User: What surface does the binder cover? The target is a bacterial SH3 domain from Micromonospora narathiwatensis.

Target sequence: MPNLDDGYDSVLGAGSTGLALRTGPHVSCGLILRIPEGRIVGLQCYQQGDVVNQVPTWSAVNFQGNPGWVSDAYLKRGGSYDYCGDEGW

Starting minibinder: NNNQSAAGGAGKMSKAEHKKMLQPKMRRGQQEIAKSKALLKKAGPDDTSEAVRKERMLLRSLQRKLKRGEKLLKAL

Here is the predicted structure of the unmutated complex.
């Protein structure tokens, strides 16, 4: 499991369908794969994107060597706390 | 694309917007600290299973993330 700069989180609430890993922080972005419920992802940073279940942020993550974006609505610990556009904070 | 509008390289989100996005995320993490500690207490200090070792690492990571996030919020 890769250790990105902002630790880890796990998938919660994605059900049997799984959590979409996308090419960007919008539901219109391409689908790379779906991450099964309960799996752990490595966090890099977060960014504003499409609102999902009233959550306006997405995290850049790595799953099994696949970088991509997931909605924070389905990350148990709220996803990354480190803003992607913030170099010093 | 203007050169210094990025003001520190990435400033398209205001400090107030940043705070509003970060606080709910950290609140979820704070709630998960208690659950993680309870799970580890139930497992005991001698548990060598991979799941418990990962949970100890996840707890330490979460505590560091929250400490860093609290500093960011005070700076905003």
């Amino acid at each position: 499991m890769p250790n990105l700069d902002d630790g880890y989180d796990s998938v919660l609430g994605a059900g049997s369908t799984g959590l979409a890993l996308r090419t960007g922080p919008h539901v219109s972005c391409g689908l790379i794969l779906r991450i099964p419920e309960g799996r752990i992802v490595g966090l890099q940073c977060y960014q504003q994107g499409d609102v999902v279940n009233q959550v306006p942020t997405w995290s850049a993550v790595n799953f099994q060597g696949n970088p991509g974006w997931v909605s924070d609505a389905y990350l148990k610990r709220g996803g990354s706390y480190d803003y992607c556009g913030d170099e010093g904070w | 694309n203007n050169n210094q509008s990025a003001a520190g390289g990435a400033g398209k989100m205001s400090k107030a917007e940043h705070k509003k996005m970060l606080q709910p995320k950290m609140r979820r993490g704070q709630q998960e600290i208690a659950k993680s500690k309870a799970l580890l207490k139930k497992a005991g200090p001698d548990d060598t299973s991979e799941a418990v070792r990962k949970e100890r690492m996840l707890l330490r990571s979460l505590q560091r993330k929250l400490k860093r996030g609290e500093k960011l919020l005070k700076a905003l």

Reply: Its two helices cover a patch of strands and loops, with the target's Tyr46, Asp72 and Lys76 through Tyr83 on one side and Tyr8 and Ile40 on the other. All structures and effects here come from computation, and none is confirmed by experiment.

User: The first candidate is L62I/R68S. The binder's Leu62 rests on the target's Arg77, and its Arg68 forms a salt bridge with Asp82.

Reply: The pair is predicted to be harmful. Ile62 still meets Arg77, while Ser68 has no steady partner. The lost charge pair may be responsible, though neither substitution is tested alone.

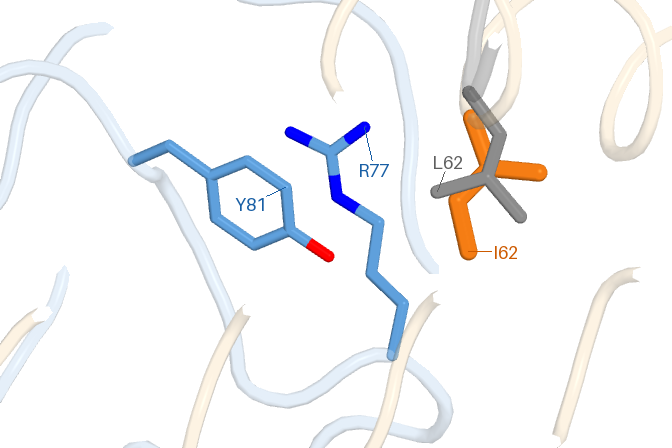
L62I near Arg77 and Tyr81, with the old side chain gray, the new one orange and target residues blue. Only one of the repeated predictions is pictured each time, with dashes for its possible hydrogen bonds; some don't hold up in repeat predictions, and the text doesn't count them.

User: What about K25S? Lys25 lies against the target's Tyr46 and Tyr81, pairs with Asp72, and hydrogen-bonds to Thr57 and the Gly78 and Ser80 backbone.

Reply: This is a far poorer predicted binder, with no reliable placement on the target. Serine probably lacks the reach and positive charge to tie those partners together.

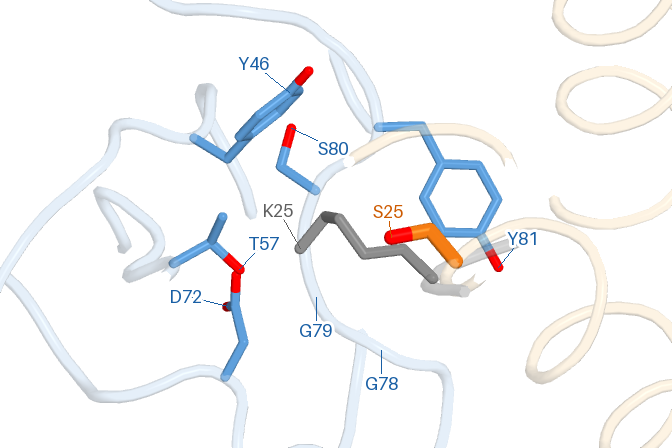
K25S laid onto the earlier pose, among Tyr46, Thr57, Asp72 and Tyr81.

User: And E32L/K54R? Glu32 contacts the target's Arg77 and forms a salt bridge with Lys76, while Lys54 grazes Ile40.

Reply: Together they are predicted to be harmful, and the binding arrangement becomes uncertain. Leucine cannot pair with Lys76, but Arg54 could also contribute.

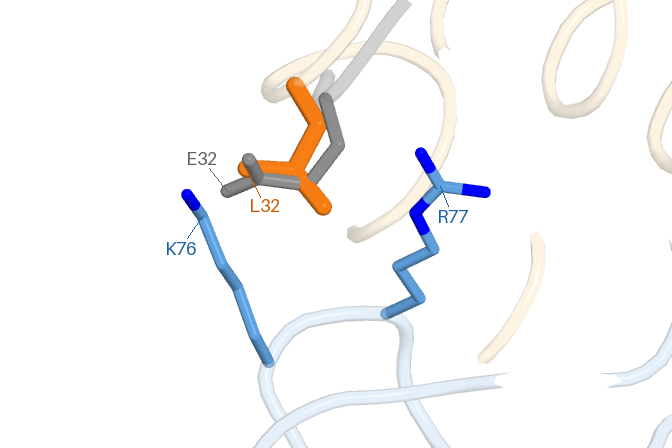
E32L beside Lys76 and Arg77.

User: Arg28 sits against the target's Gly78 and hydrogen-bonds to the backbone of Asp72 and Leu75. What does R28Y do?

Reply: It gives a poorer predicted binder that lacks a dependable pose. A rigid tyrosine probably cannot reproduce arginine's bonds to those backbone carbonyls.

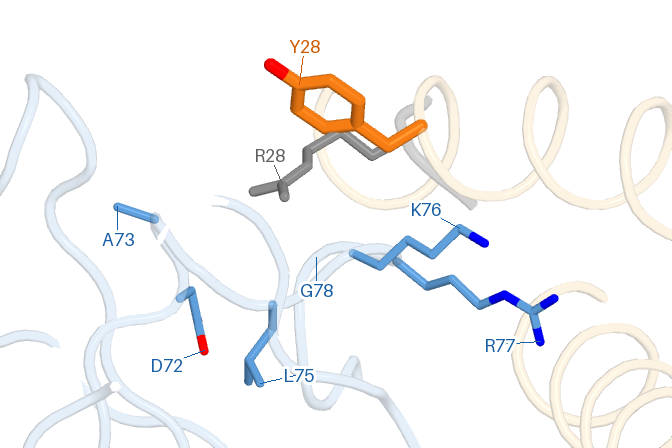
R28Y near Asp72, Leu75 and Gly78.

User: Next is G9I/K65Y. Gly9 has no lasting target contact; Lys65 touches Asp6, Leu43 and Tyr81 and bonds to the Gly79 backbone.

Reply: These are predicted to be harmless, with no real gain. Ile9 stays free, while Tyr65 keeps Leu43 and Tyr81 and hydrogen-bonds to the target's Ser80 and Asp82. The new contacts may simply offset the lost ones.

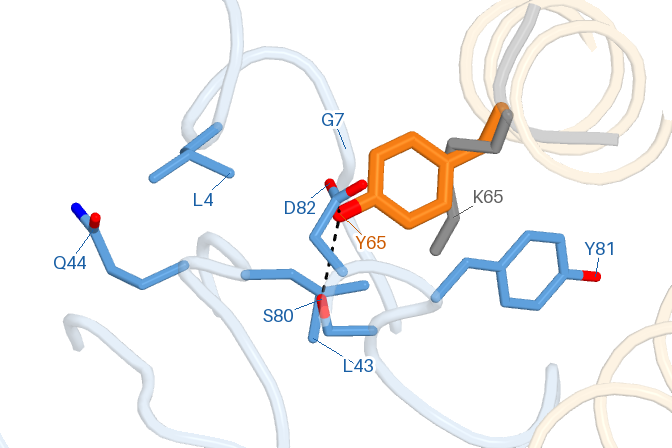
K65Y among Gly7, Leu43, Ser80, Tyr81 and Asp82.

User: How about E55Y? Glu55, in the second helix, makes no steady contact with the target.

Reply: The substitution is predicted to be harmful. Tyr55 finds no partner either, and the binder's Met57 loses the target's Tyr8. The contacts offer no clear cause.

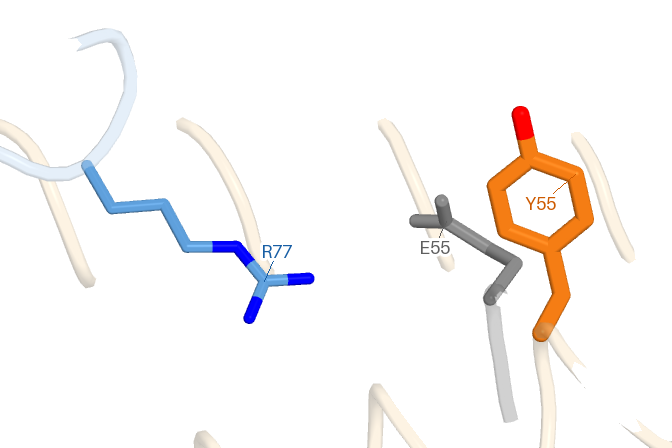
E55Y near Arg77.

User: What happens with K54E, where the lysine only brushes the target's Ile40?

Reply: This is a far better predicted binder and becomes the best design so far. Glu54 settles against Ile40, which hardly explains so large a gain. Reversing the charge may suit a lysine- and arginine-rich helix approaching the target's Arg77.

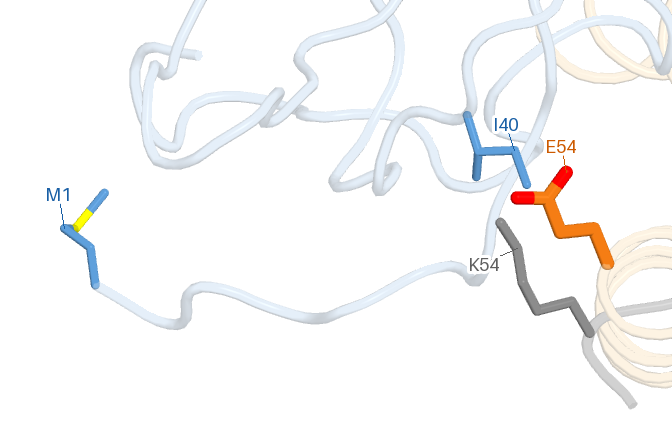
K54E with Met1 and Ile40.

User: With Glu54 kept, what about M13L? Met13, in the loop before the first helix, leans on the target's Tyr83.

Reply: It is predicted to be harmless, but is not adopted. Leucine covers the same ring, so either hydrophobic side chain seems to serve.

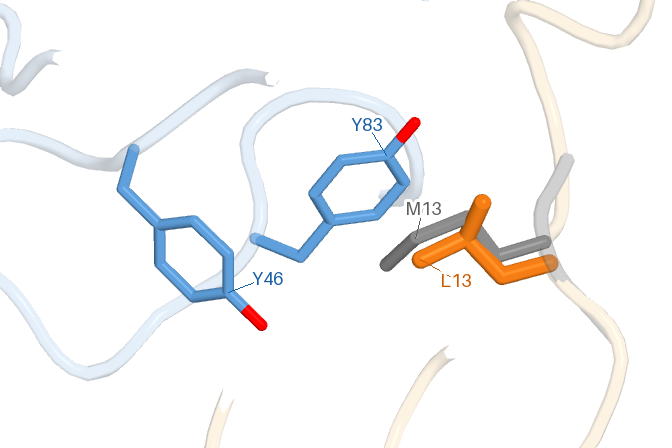
M13L near Tyr46 and Tyr83.

User: And M13L/R28H? Met13 meets the target's Tyr83, and Arg28 bonds to the Asp72 and Leu75 backbone.

Reply: That candidate is a poorer predicted binder. Leu13 keeps Tyr83, while His28 shifts to Arg77 and the Lys76 backbone. Since M13L alone is neutral, the shorter histidine is the likely cause here.

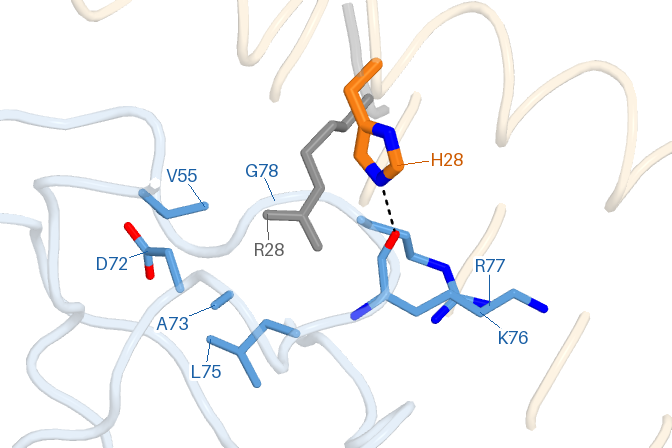
R28H beside Asp72, Leu75, Lys76 and Arg77.

User: The binder's Leu72 now just skims the target's Tyr81. What does L72I do?

Reply: Predicted binding is about the same, so leucine stays. Ile72 only grazes Tyr81 and Asp82, suggesting a peripheral position.

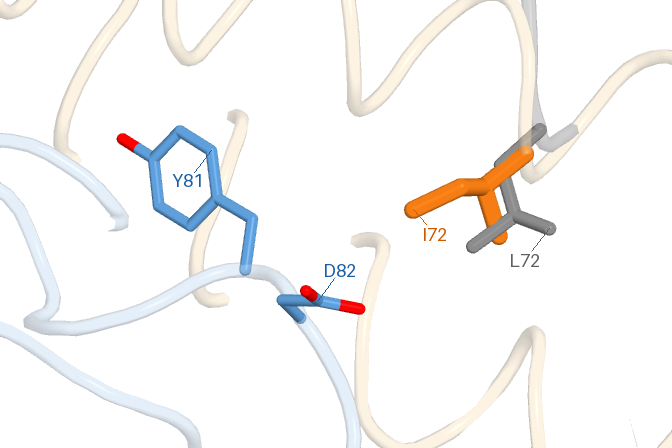
L72I near Tyr81 and Asp82.

User: What about A6T? The binder's Ala6, near its N-terminus, has no stable target contact.

Reply: It is predicted to be harmless and is not carried forward. Thr6 has no partner either, which probably explains the indifference.

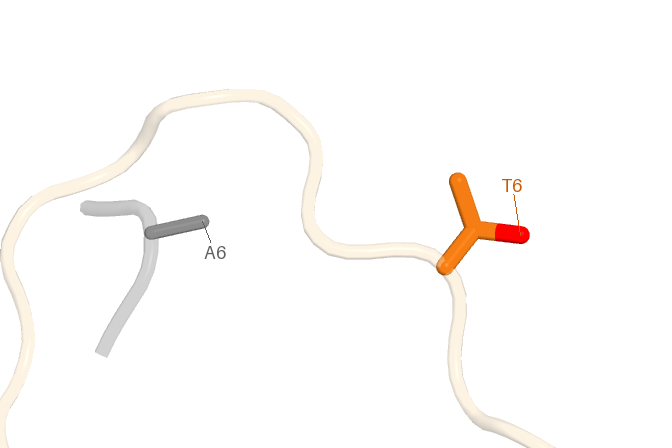
A6T with the old binder laid onto the new pose and no target residue close enough to draw.

User: Now L58A/K65R. Leu58 nestles among the target's Tyr8, Asp9, Ile40 and Arg77; Lys65 meets Asp6, Leu43, Gly79 and Tyr81.

Reply: The result is a poorer predicted binder. Ala58 scarcely reaches Arg77, while Arg65 keeps Gly79 and Tyr81 and bonds to the Tyr8 backbone, but loses Asp6 and Leu43. Reduced hydrophobic packing is plausible, though either substitution could be responsible.

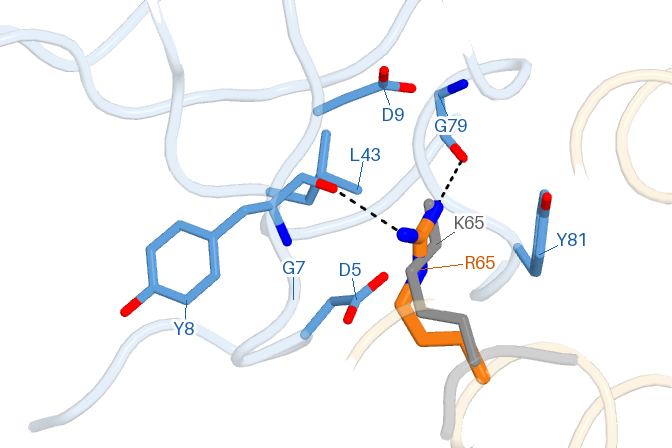
K65R among Tyr8, Leu43, Gly79 and Tyr81.

User: Leu22, in the first helix, rests on the target's Tyr81. How does L22A fare?

Reply: It is predicted to be very harmful. Ala22 loses Tyr81 and only brushes Tyr46. A methyl group is probably too small to cover the ring.

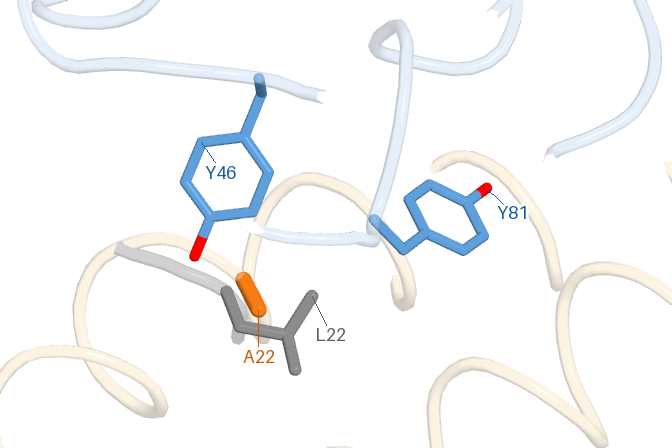
L22A near Tyr46 and Tyr81.

User: What about M13L/M21Y? Met13 touches the target's Tyr83, and Met21 lies across Tyr46, Gln48 and Thr57.

Reply: This is a better predicted binder, and both substitutions enter the best design so far. Leu13 keeps Tyr83. Tyr21 retains methionine's partners, reaches Pro56 and hydrogen-bonds to Gln48. With M13L neutral alone, the broad ring and its polar tip probably supply the gain.

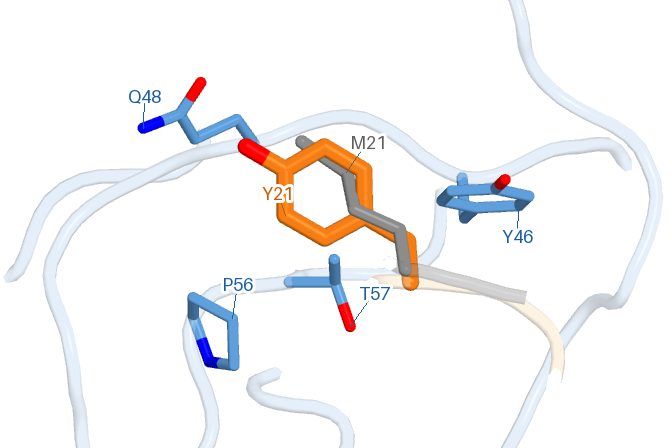
M21Y against Tyr46, Gln48, Pro56 and Thr57.

User: Leu66, in the second helix, lies against the target's Tyr81. What does L66D do?

Reply: That makes a far poorer predicted binder. Asp66 hardly touches the ring, and the binder's Glu55 loses the salt bridge it now makes with Arg77. A short, charged side chain likely suits this hydrophobic spot badly.

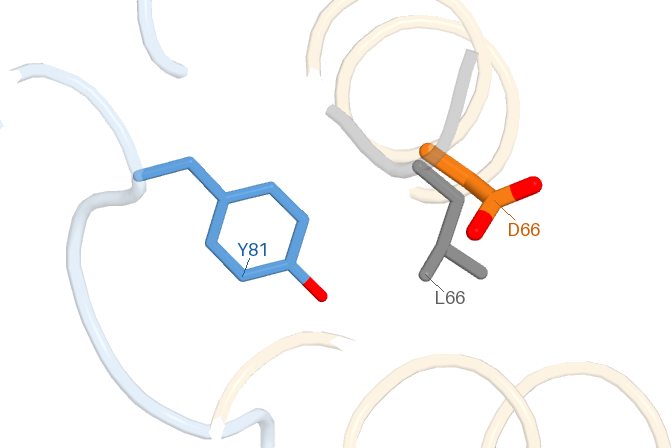
L66D beside Tyr81.

User: And K25E/E55M? Lys25 holds its network around the target's Asp72, and Glu55 pairs with Arg77.

Reply: The combination is predicted to be very harmful, leaving no trustworthy pose. Glutamate would probably repel Asp72, consistent with the serine result, but methionine also gives up a charge pair, so their shares are unknown.

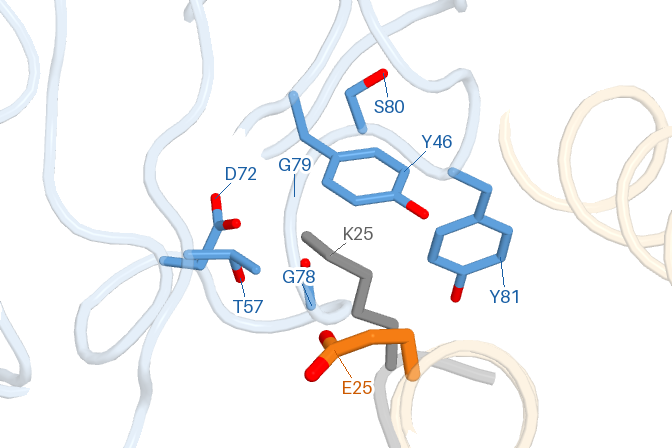
K25E laid onto the earlier pose, among Tyr46, Thr57, Asp72 and Tyr81.

User: What about H18Q/R28H? His18 lightly touches the target's Tyr46, Tyr83 and Asp86; Arg28 bonds to the Asp72, Ala73 and Leu75 backbone.

Reply: The pair is predicted to be harmless, though it is not kept. Gln18 rests on Tyr83, and His28 again moves to Lys76 and Arg77. Gln18 or the Tyr21 now present may offset histidine's earlier cost, but neither is isolated.

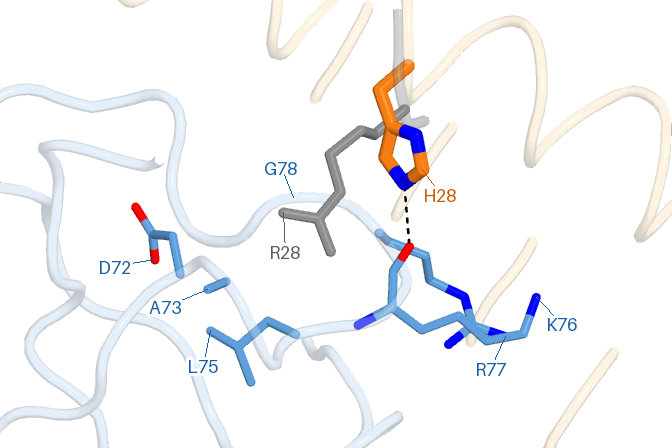
R28H near Asp72, Ala73, Leu75, Lys76 and Arg77.

User: Which design comes out best overall?

Reply: The one carrying M13L/M21Y/K54E, a far better predicted binder than the start, with a confidently modelled interface.

Final sequence: NNNQSAAGGAGKLSKAEHKKYLQPKMRRGQQEIAKSKALLKKAGPDDTSEAVREERMLLRSLQRKLKRGEKLLKAL

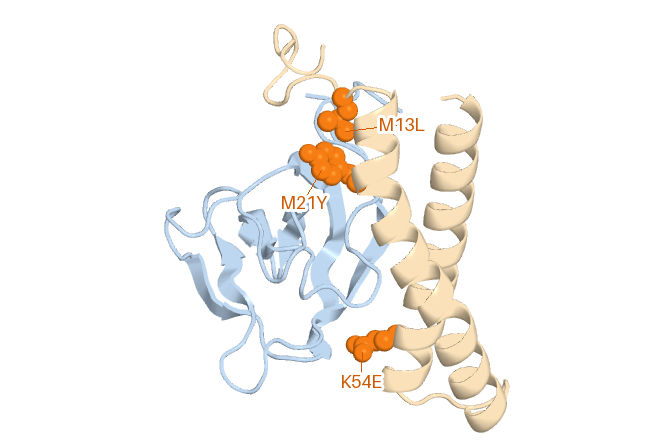
The final complex, with the target pale blue, the binder pale orange and side chains that differ from the start as orange spheres.

User: So what does this target want from a binder?

Reply: The predictions favor a long, positive side chain at binder position 25, where lysine reaches the target's Asp72 and nearby backbone, with leucines at 22 and 66 covering Tyr81. They favor tyrosine at 21, across Tyr46, Gln48 and Pro56, and glutamate at 54, beside Ile40. Arginine is the safest choice at 28, although histidine is tolerated in one combination, and glutamate is preferred to tyrosine at 55.

The binder's Glu32, Leu58 and Arg68 look worth keeping, for the target's Lys76, Tyr8 and Asp82 respectively, but that evidence comes only from paired substitutions. Binder positions 6, 13 and 72 accept modest changes. Above all, the predictions argue against shortening Lys25 or reversing its charge, and against replacing the leucines on Tyr81 with small or acidic residues.